The surface this nanobody covers is a patch of helices and adjoining loops, with hydrophobic side chains, lysines and exposed backbone. It belongs to the target, a replicative helicase inhibitor G39P N-terminal domain-containing protein. All structures here are predicted, and the binding outcomes are computed from them rather than measured.

The target sequence: MKTPDYYRQKAADSIPTEDHVTAINQMFTEFQLAYHNQFHKAFSDDQKIIMAKQLWAKTLSDLSPDRIISATRRAIKESEYLPTLHTIRKFSEPVLEEMGLPDAYNAYLEACRAATPKIEQRWTHPAIYLAGSASDWFFLANSIETRAFPVFKRNYAILCERVMRGESLELPIHKAIPETINHSLSNEERKDRLHALRQELDI

The starting nanobody, which is the first lead: QWQLVESGGGLVQAGGSLRLSCTASGFTFSPEIMGWYRQTAGNEREWVAFIHSSGFEFYADSVKGRFTISRDNAKNTVYLQMNSLKPEDTAVYYCAALDDYINVDSWGQGTPVTVSS

Modelled complex:
Amino acid sequence: MKTPDYYRQKAADSIPTEDHVTAINQMFTEFQLAYHNQFHKAFSDDQKIIMAKQLWAKTLSDLSPDRIISATRRAIKESEYLPTLHTIRKFSEPVLEEMGLPDAYNAYLEACRAATPKIEQRWTHPAIYLAGSASDWFFLANSIETRAFPVFKRNYAILCERVMRGESLELPIHKAIPETINHSLSNEERKDRLHALRQELDI
Amino acid sequence: QWQLVESGGGLVQAGGSLRLSCTASGFTFSPEIMGWYRQTAGNEREWVAFIHSSGFEFYADSVKGRFTISRDNAKNTVYLQMNSLKPEDTAVYYCAALDDYINVDSWGQGTPVTVSS
Repeated sequence: MKTPDYYRQKAADSIPTEDHVTAINQMFTEFQLAYHNQFHKAFSDDQKIIMAKQLWAKTLSDLSPDRIISATRRAIKESEYLPTLHTIRKFSEPVLEEMGLPDAYNAYLEACRAATPKIEQRWTHPAIYLAGSASDWFFLANSIETRAFPVFKRNYAILCERVMRGESLELPIHKAIPETINHSLSNEERKDRLHALRQELDI
Repeated sequence: QWQLVESGGGLVQAGGSLRLSCTASGFTFSPEIMGWYRQTAGNEREWVAFIHSSGFEFYADSVKGRFTISRDNAKNTVYLQMNSLKPEDTAVYYCAALDDYINVDSWGQGTPVTVSS
């Protein structure tokens, strides 16, 4: 009979630290202050509070103490009801800013202001370059903002959503093309290379 | 409300083993937390073990190292493997479905366990 040693060792490796315990205690204090009667109805005695703190500390041990506190405060701001574990995990997910993704308008300005060649610039996030590329760099450079920004915004939103799902975006230049062949390509070969690049990026 | 059915109780000698089972029904999704409580005559029910749907296990100090809780989410079933049983483990064992605040939503009917010396 095999014991569940893997789960116990993994749980032991995830045992809440002193900082995690402090964060969980702070969370419950903020729940009590924010939700008053709901808190007292949910936790009718001190033994339940102790057991709940142990469960929540263990279940949320994969989150940093700072993440736990920020998720708590976001949940209190957004919910009229005492948060569940699901609610806290929902609000523990990164926001776009934390992932290095500026708002769409600032991303648009970065894309438009970047020097040529665009691919060689230091981008705040690869999604900005890829959105610019998907929007056609010539179009962005030669159209007024009221026409160009909606196109860029849509492409950028799609890429941001992919990043939020956990996809890693990379710039194409990590697969460097040898310089020795650049000037001999025909127009059709250039189109083929651009088409292949777009397929690789799945845009 | 969950419908909980326990099985596996009985009489066993000290040092022996028993395996309790509890099947939950009446809904289309698994309870997030299932667990076991036990009750001796004249006392309140006491917590024994919880298991969260993610697989995290929690044990009362009196049973750590001797009891193992597990679940099969596809069957909505929780198990309690009780090893190295002691006479003080003698109790009626109750399956429970719990919410995130450790409030019991549903109790099983209870299954008696007797550990003789």

Residues are numbered sequentially along each chain, not by an antibody scheme.

In the binder's CDR3, Asp100 rests against target Trp56 and Leu85, hydrogen-bonding to the Leu85 backbone and, through its own backbone, to Trp56. What does D100F do?

Predicted binding is far weaker, and the change is dropped. The model cannot place this mutant reliably. Phenylalanine cannot make aspartate's side-chain hydrogen bond, and its ring may be too large for the site.

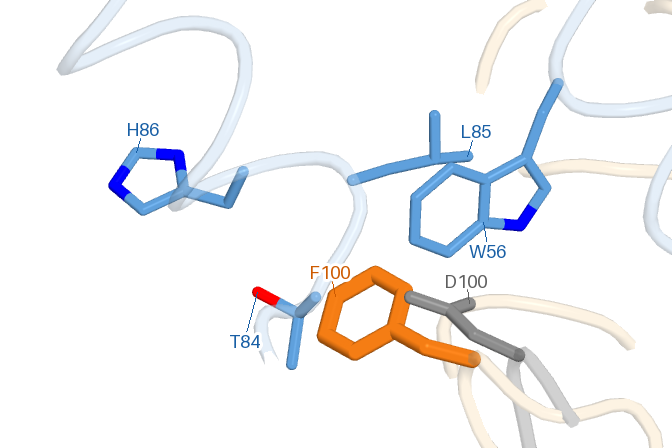
D100F beside target Trp56 and Leu85, with the old side chain gray, the new one orange and target residues blue. Each close-up shows one of several predicted models, with close polar atoms joined by dashes; only those that persist from model to model count as bonds in the text.

Tyr59, in the binder's CDR2, only grazes target Arg8. How does Y59H fare?

This mutant is more likely to bind, by the model, and becomes the current lead. His59 makes no lasting contact with the target, and the nanobody shifts its position. The local contacts do not explain the gain.

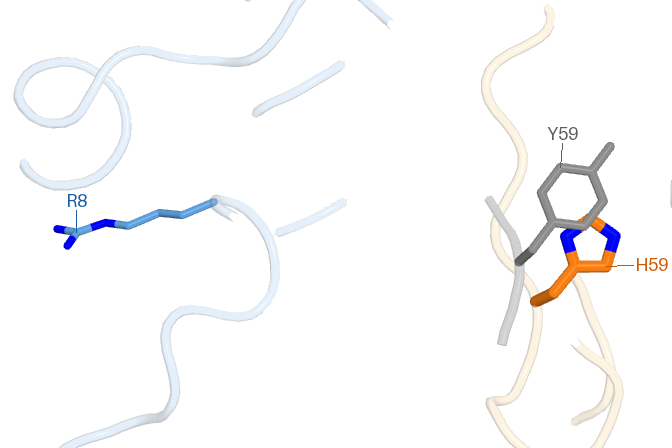
Y59H, shown with target Arg8.

Binder Asp100 still sits against target Trp56 and Leu85, bonded to both. What follows from D100E, which keeps the charge and adds a methylene?

The model rates the mutant far less likely to bind, so Asp100 stays. No dependable arrangement of the complex emerges. Charge alone is apparently not enough: the carboxylate probably needs aspartate's shorter reach to meet the Leu85 backbone.

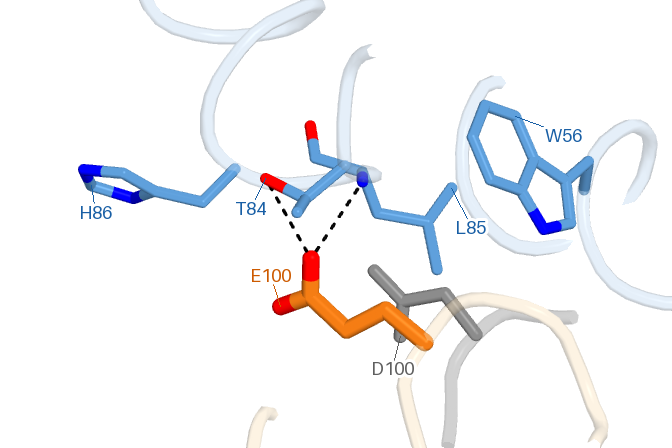
D100E with target Trp56, Thr84, Leu85 and His86.

Phe56 of the binder's CDR2 lies against target Lys58 and Thr59. What happens with F56W?

Predicted binding is weaker, and the current lead stands. The tryptophan touches target Gln54 and Lys58 but no longer Thr59, which suggests that the larger ring cannot settle where phenylalanine does.

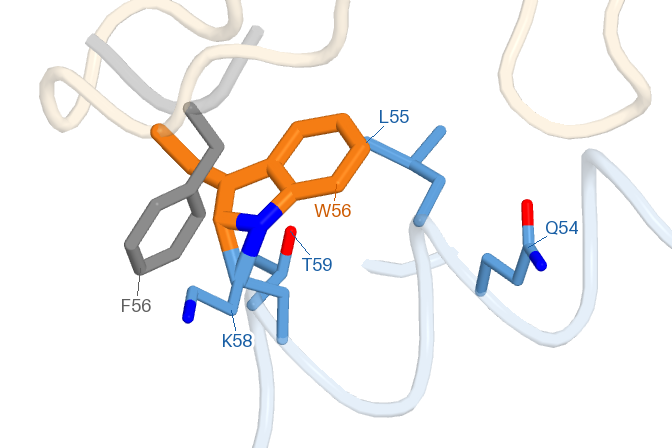
F56W near target Gln54, Lys58 and Thr59.

In CDR3, binder Tyr101 nestles against target Ala42, Phe43 and Leu82, and hydrogen-bonds to the backbone of Leu82 and Pro83. How does Y101I compare?

It is much less likely to bind, by the model, and is set aside. Its placement is too uncertain to read contacts from. Isoleucine is hydrophobic, but it has no hydroxyl for those bonds and is probably too short to fill the ring's place.

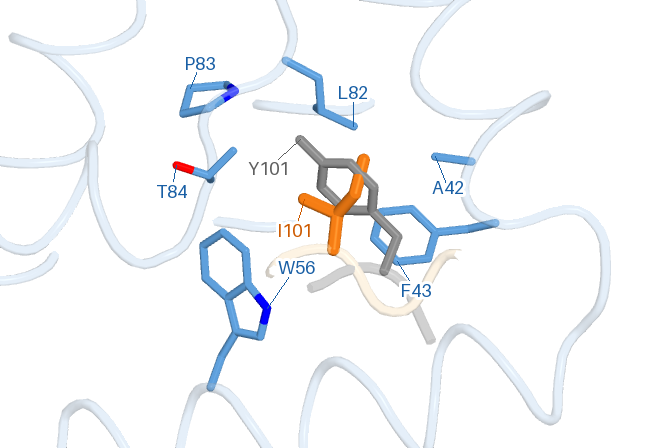
Y101I among target Ala42, Phe43, Leu82 and Pro83.

The same tyrosine combines packing with bonds to the target's Leu82 and Pro83 backbone. What does the polar amide of Y101N bring?

Far weaker predicted binding results, and Tyr101 is retained. Again the model finds no convincing fit. Asparagine can form hydrogen bonds, but it likely falls short of that backbone and offers little hydrophobic surface.

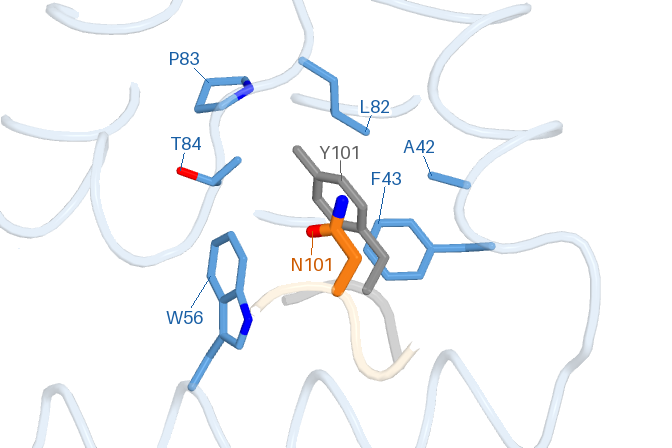
Y101N with target Phe43, Trp56, Leu82 and Pro83.

Binder Phe58, in CDR2, covers target Gln54, Leu55 and Lys58 on a helix. What is the effect of F58T?

By the model, the mutant is far less likely to bind, and it is not kept. Thr58 holds no consistent contact with the target. A short, partly polar side chain seems unable to span the gap to this helix.

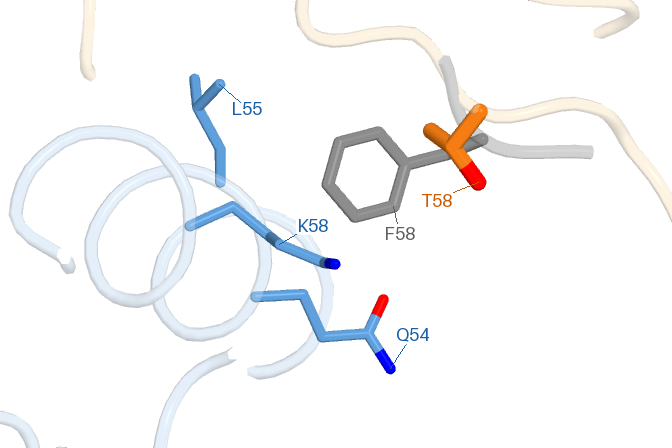
F58T, shown with target Gln54, Leu55 and Lys58.

Asn103 in the binder's CDR3 hydrogen-bonds to the target's Ala42 backbone and to Lys48, against which it also rests. What does N103Y do?

Predicted binding becomes much weaker, so Asn103 remains. The model gives no trustworthy picture of the complex. A bulky ring probably cannot reproduce the compact amide's hydrogen bonds.

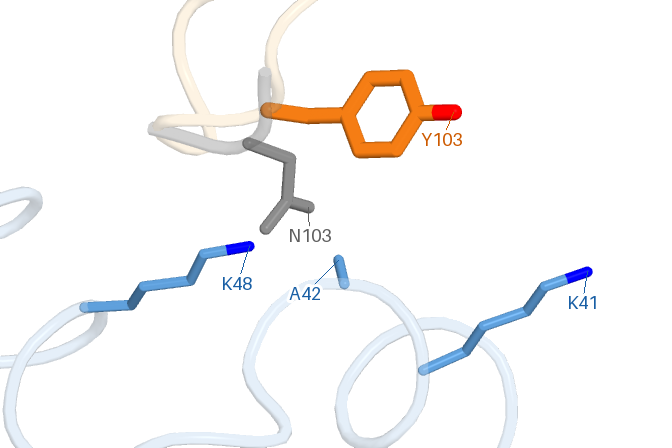
N103Y with target Lys41, Ala42 and Lys48.

And if that asparagine, bonded to target Ala42 and Lys48, is trimmed to a methyl group by N103A?

This mutant is also far less likely to bind, by the model, and is discarded. Ala103 only brushes Lys48, the hydrogen bonds are gone, and binder Phe50 loses a contact with target Leu55. Since both a small and a large replacement do badly, the amide itself probably matters.

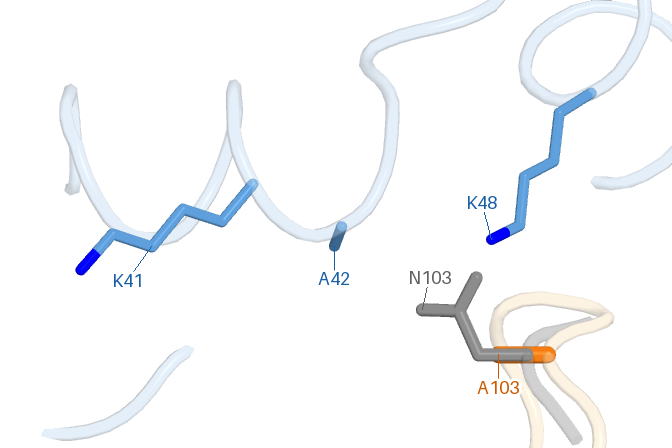
N103A near target Ala42 and Lys48.

Back in CDR2, binder Phe56 leans on target Lys58 and Thr59. How does F56T fare?

Predicted binding is stronger, making Y59H+F56T the current lead. Thr56 keeps both contacts and adds a hydrogen bond to Thr59. Nearby, binder His52 now meets target Leu85, and the backbone of binder Glu57 bonds to target Lys58. The small hydroxyl-bearing residue may let the loop sit closer, which also fits the setback with tryptophan.

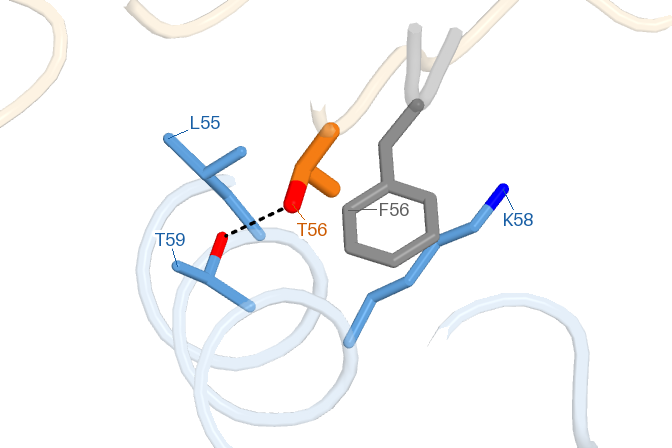
F56T beside target Leu55, Lys58 and Thr59.

Binder Tyr101 now touches target Ala42, Phe43, Trp56, Leu82 and Pro83, bonding to the backbone of the last two. What happens with the flexible side chain of Y101M?

The model makes this mutant much less likely to bind, leaving the current lead in place. Methionine preserves most of the packing but loses Pro83 and the hydrogen bonds. Hydrophobic contact alone appears insufficient here.

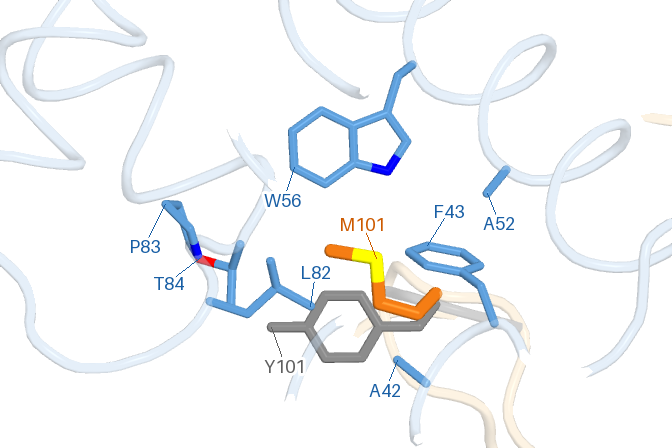
Y101M among target Ala42, Phe43, Trp56 and Leu82.

Phe50 of the binder's CDR2 presses against target Met51. What comes of adding a hydroxyl through F50Y?

Weaker predicted binding follows, and the change is rejected. Tyr50 still meets Met51, so the contacts do not account for the loss. One possibility is that the hydroxyl is partly buried without a partner.

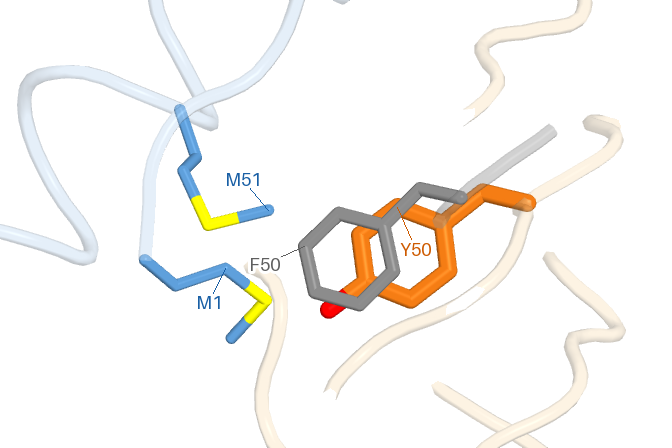
F50Y with target Met1 and Met51.

What if F50L instead replaces that ring on target Met51 with an aliphatic side chain?

Predicted binding is about the same, and the current lead keeps Phe50. Leu50 makes only glancing contact with Met51. Close packing here may therefore matter less than staying nonpolar.

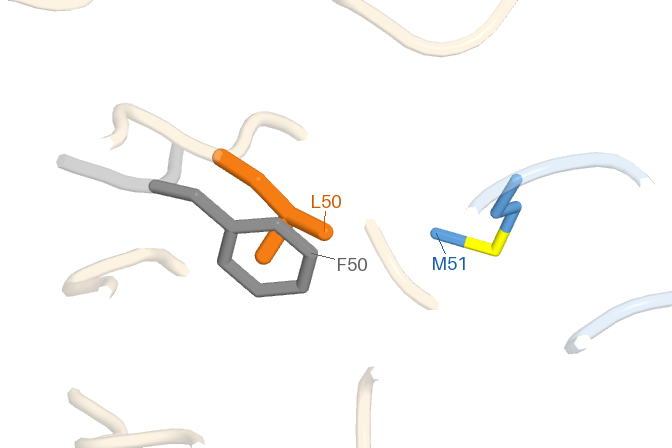
F50L beside target Met51.

In the current lead, binder Phe58 rests on target Gln54 alone. How does F58L compare?

The mutant is more likely to bind, by the model, and the change is carried forward. Leu58 reaches both Gln54 and Leu55 of the target. Leucine plausibly fits this helix better than a flat ring while supplying the hydrophobic reach that threonine lacks.

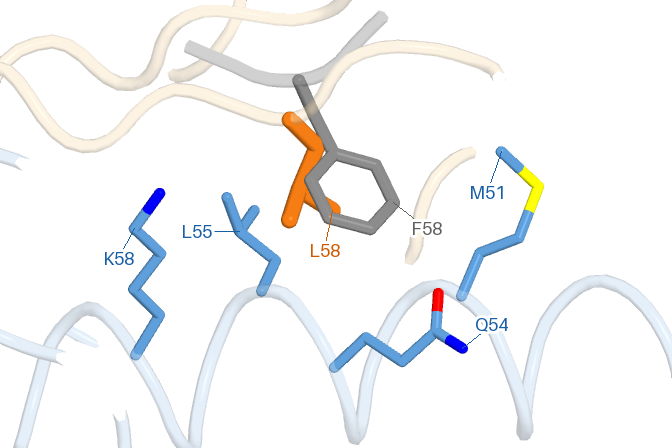
F58L with target Met51, Gln54, Leu55 and Lys58.

Binder Tyr101 lies against target Ala42, Phe43, Trp56 and Leu82, still bonded to the Leu82 and Pro83 backbone. What does the long, charged side chain of Y101R do?

It makes predicted binding far weaker, and tyrosine stays. Arg101 keeps contact with Phe43 and Leu82 and bonds to the Leu82 backbone, but loses Ala42, Trp56 and the bond to Pro83. Binder Asn103 also loses its bond to target Ala42. Arginine seems to have the reach without the shape, and may unsettle the neighbouring residues.

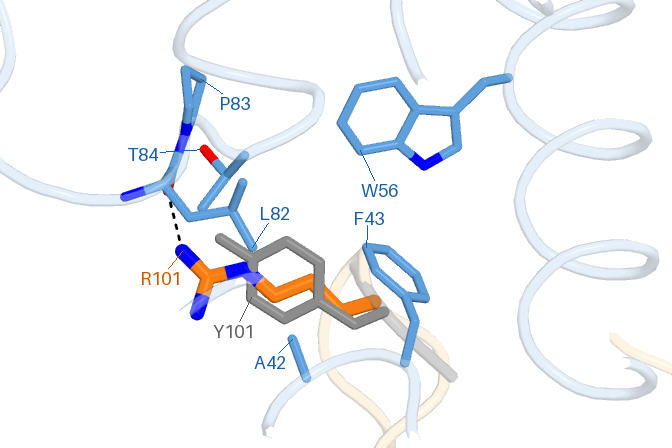
Y101R among target Ala42, Phe43, Trp56, Leu82 and Pro83.

The best design overall is Y59H+F56T+F58L, with far stronger predicted binding than the start and a confidently modelled interface. Its sequence: QWQLVESGGGLVQAGGSLRLSCTASGFTFSPEIMGWYRQTAGNEREWVAFIHSSGTELHADSVKGRFTISRDNAKNTVYLQMNSLKPEDTAVYYCAALDDYINVDSWGQGTPVTVSS

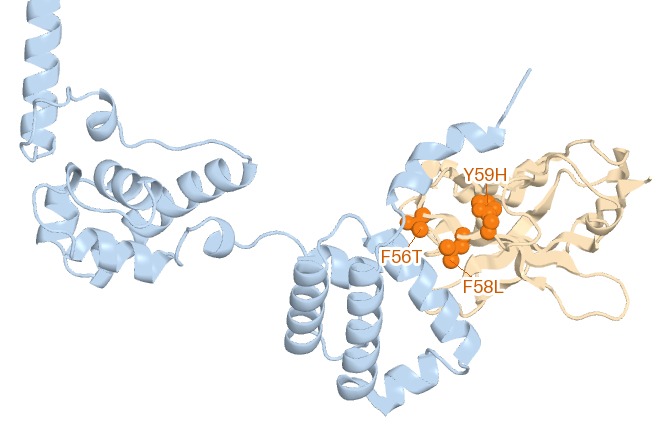
The whole final complex, with the target pale blue, the binder pale orange and side chains that differ from the start as orange spheres.

The predictions favor a binder whose CDR3 hydrogen-bonds precisely to the target's backbone: Asp100 to Leu85, Tyr101 to Leu82 and Pro83, and Asn103 to Ala42, with a further bond to Lys48. These positions appear to need a short carboxylate, a hydroxyl-bearing aromatic ring and a compact amide, respectively. Every replacement tried, even glutamate for aspartate, greatly weakens predicted binding.

Along the target helix from Met51 to Thr59, the predictions favor modest side chains in CDR2: a small hydrogen-bonding threonine at binder position 56, leucine at 58, and nonpolar phenylalanine or leucine at 50. Histidine is preferred to tyrosine at 59, for no evident contact reason. Binder Ile33, Trp47, His52 and Ile102 also touch this helix, though no mutant tests them. The choices to avoid in this loop are tryptophan's bulk at 56, a short polar residue at 58 and an added hydroxyl at 50.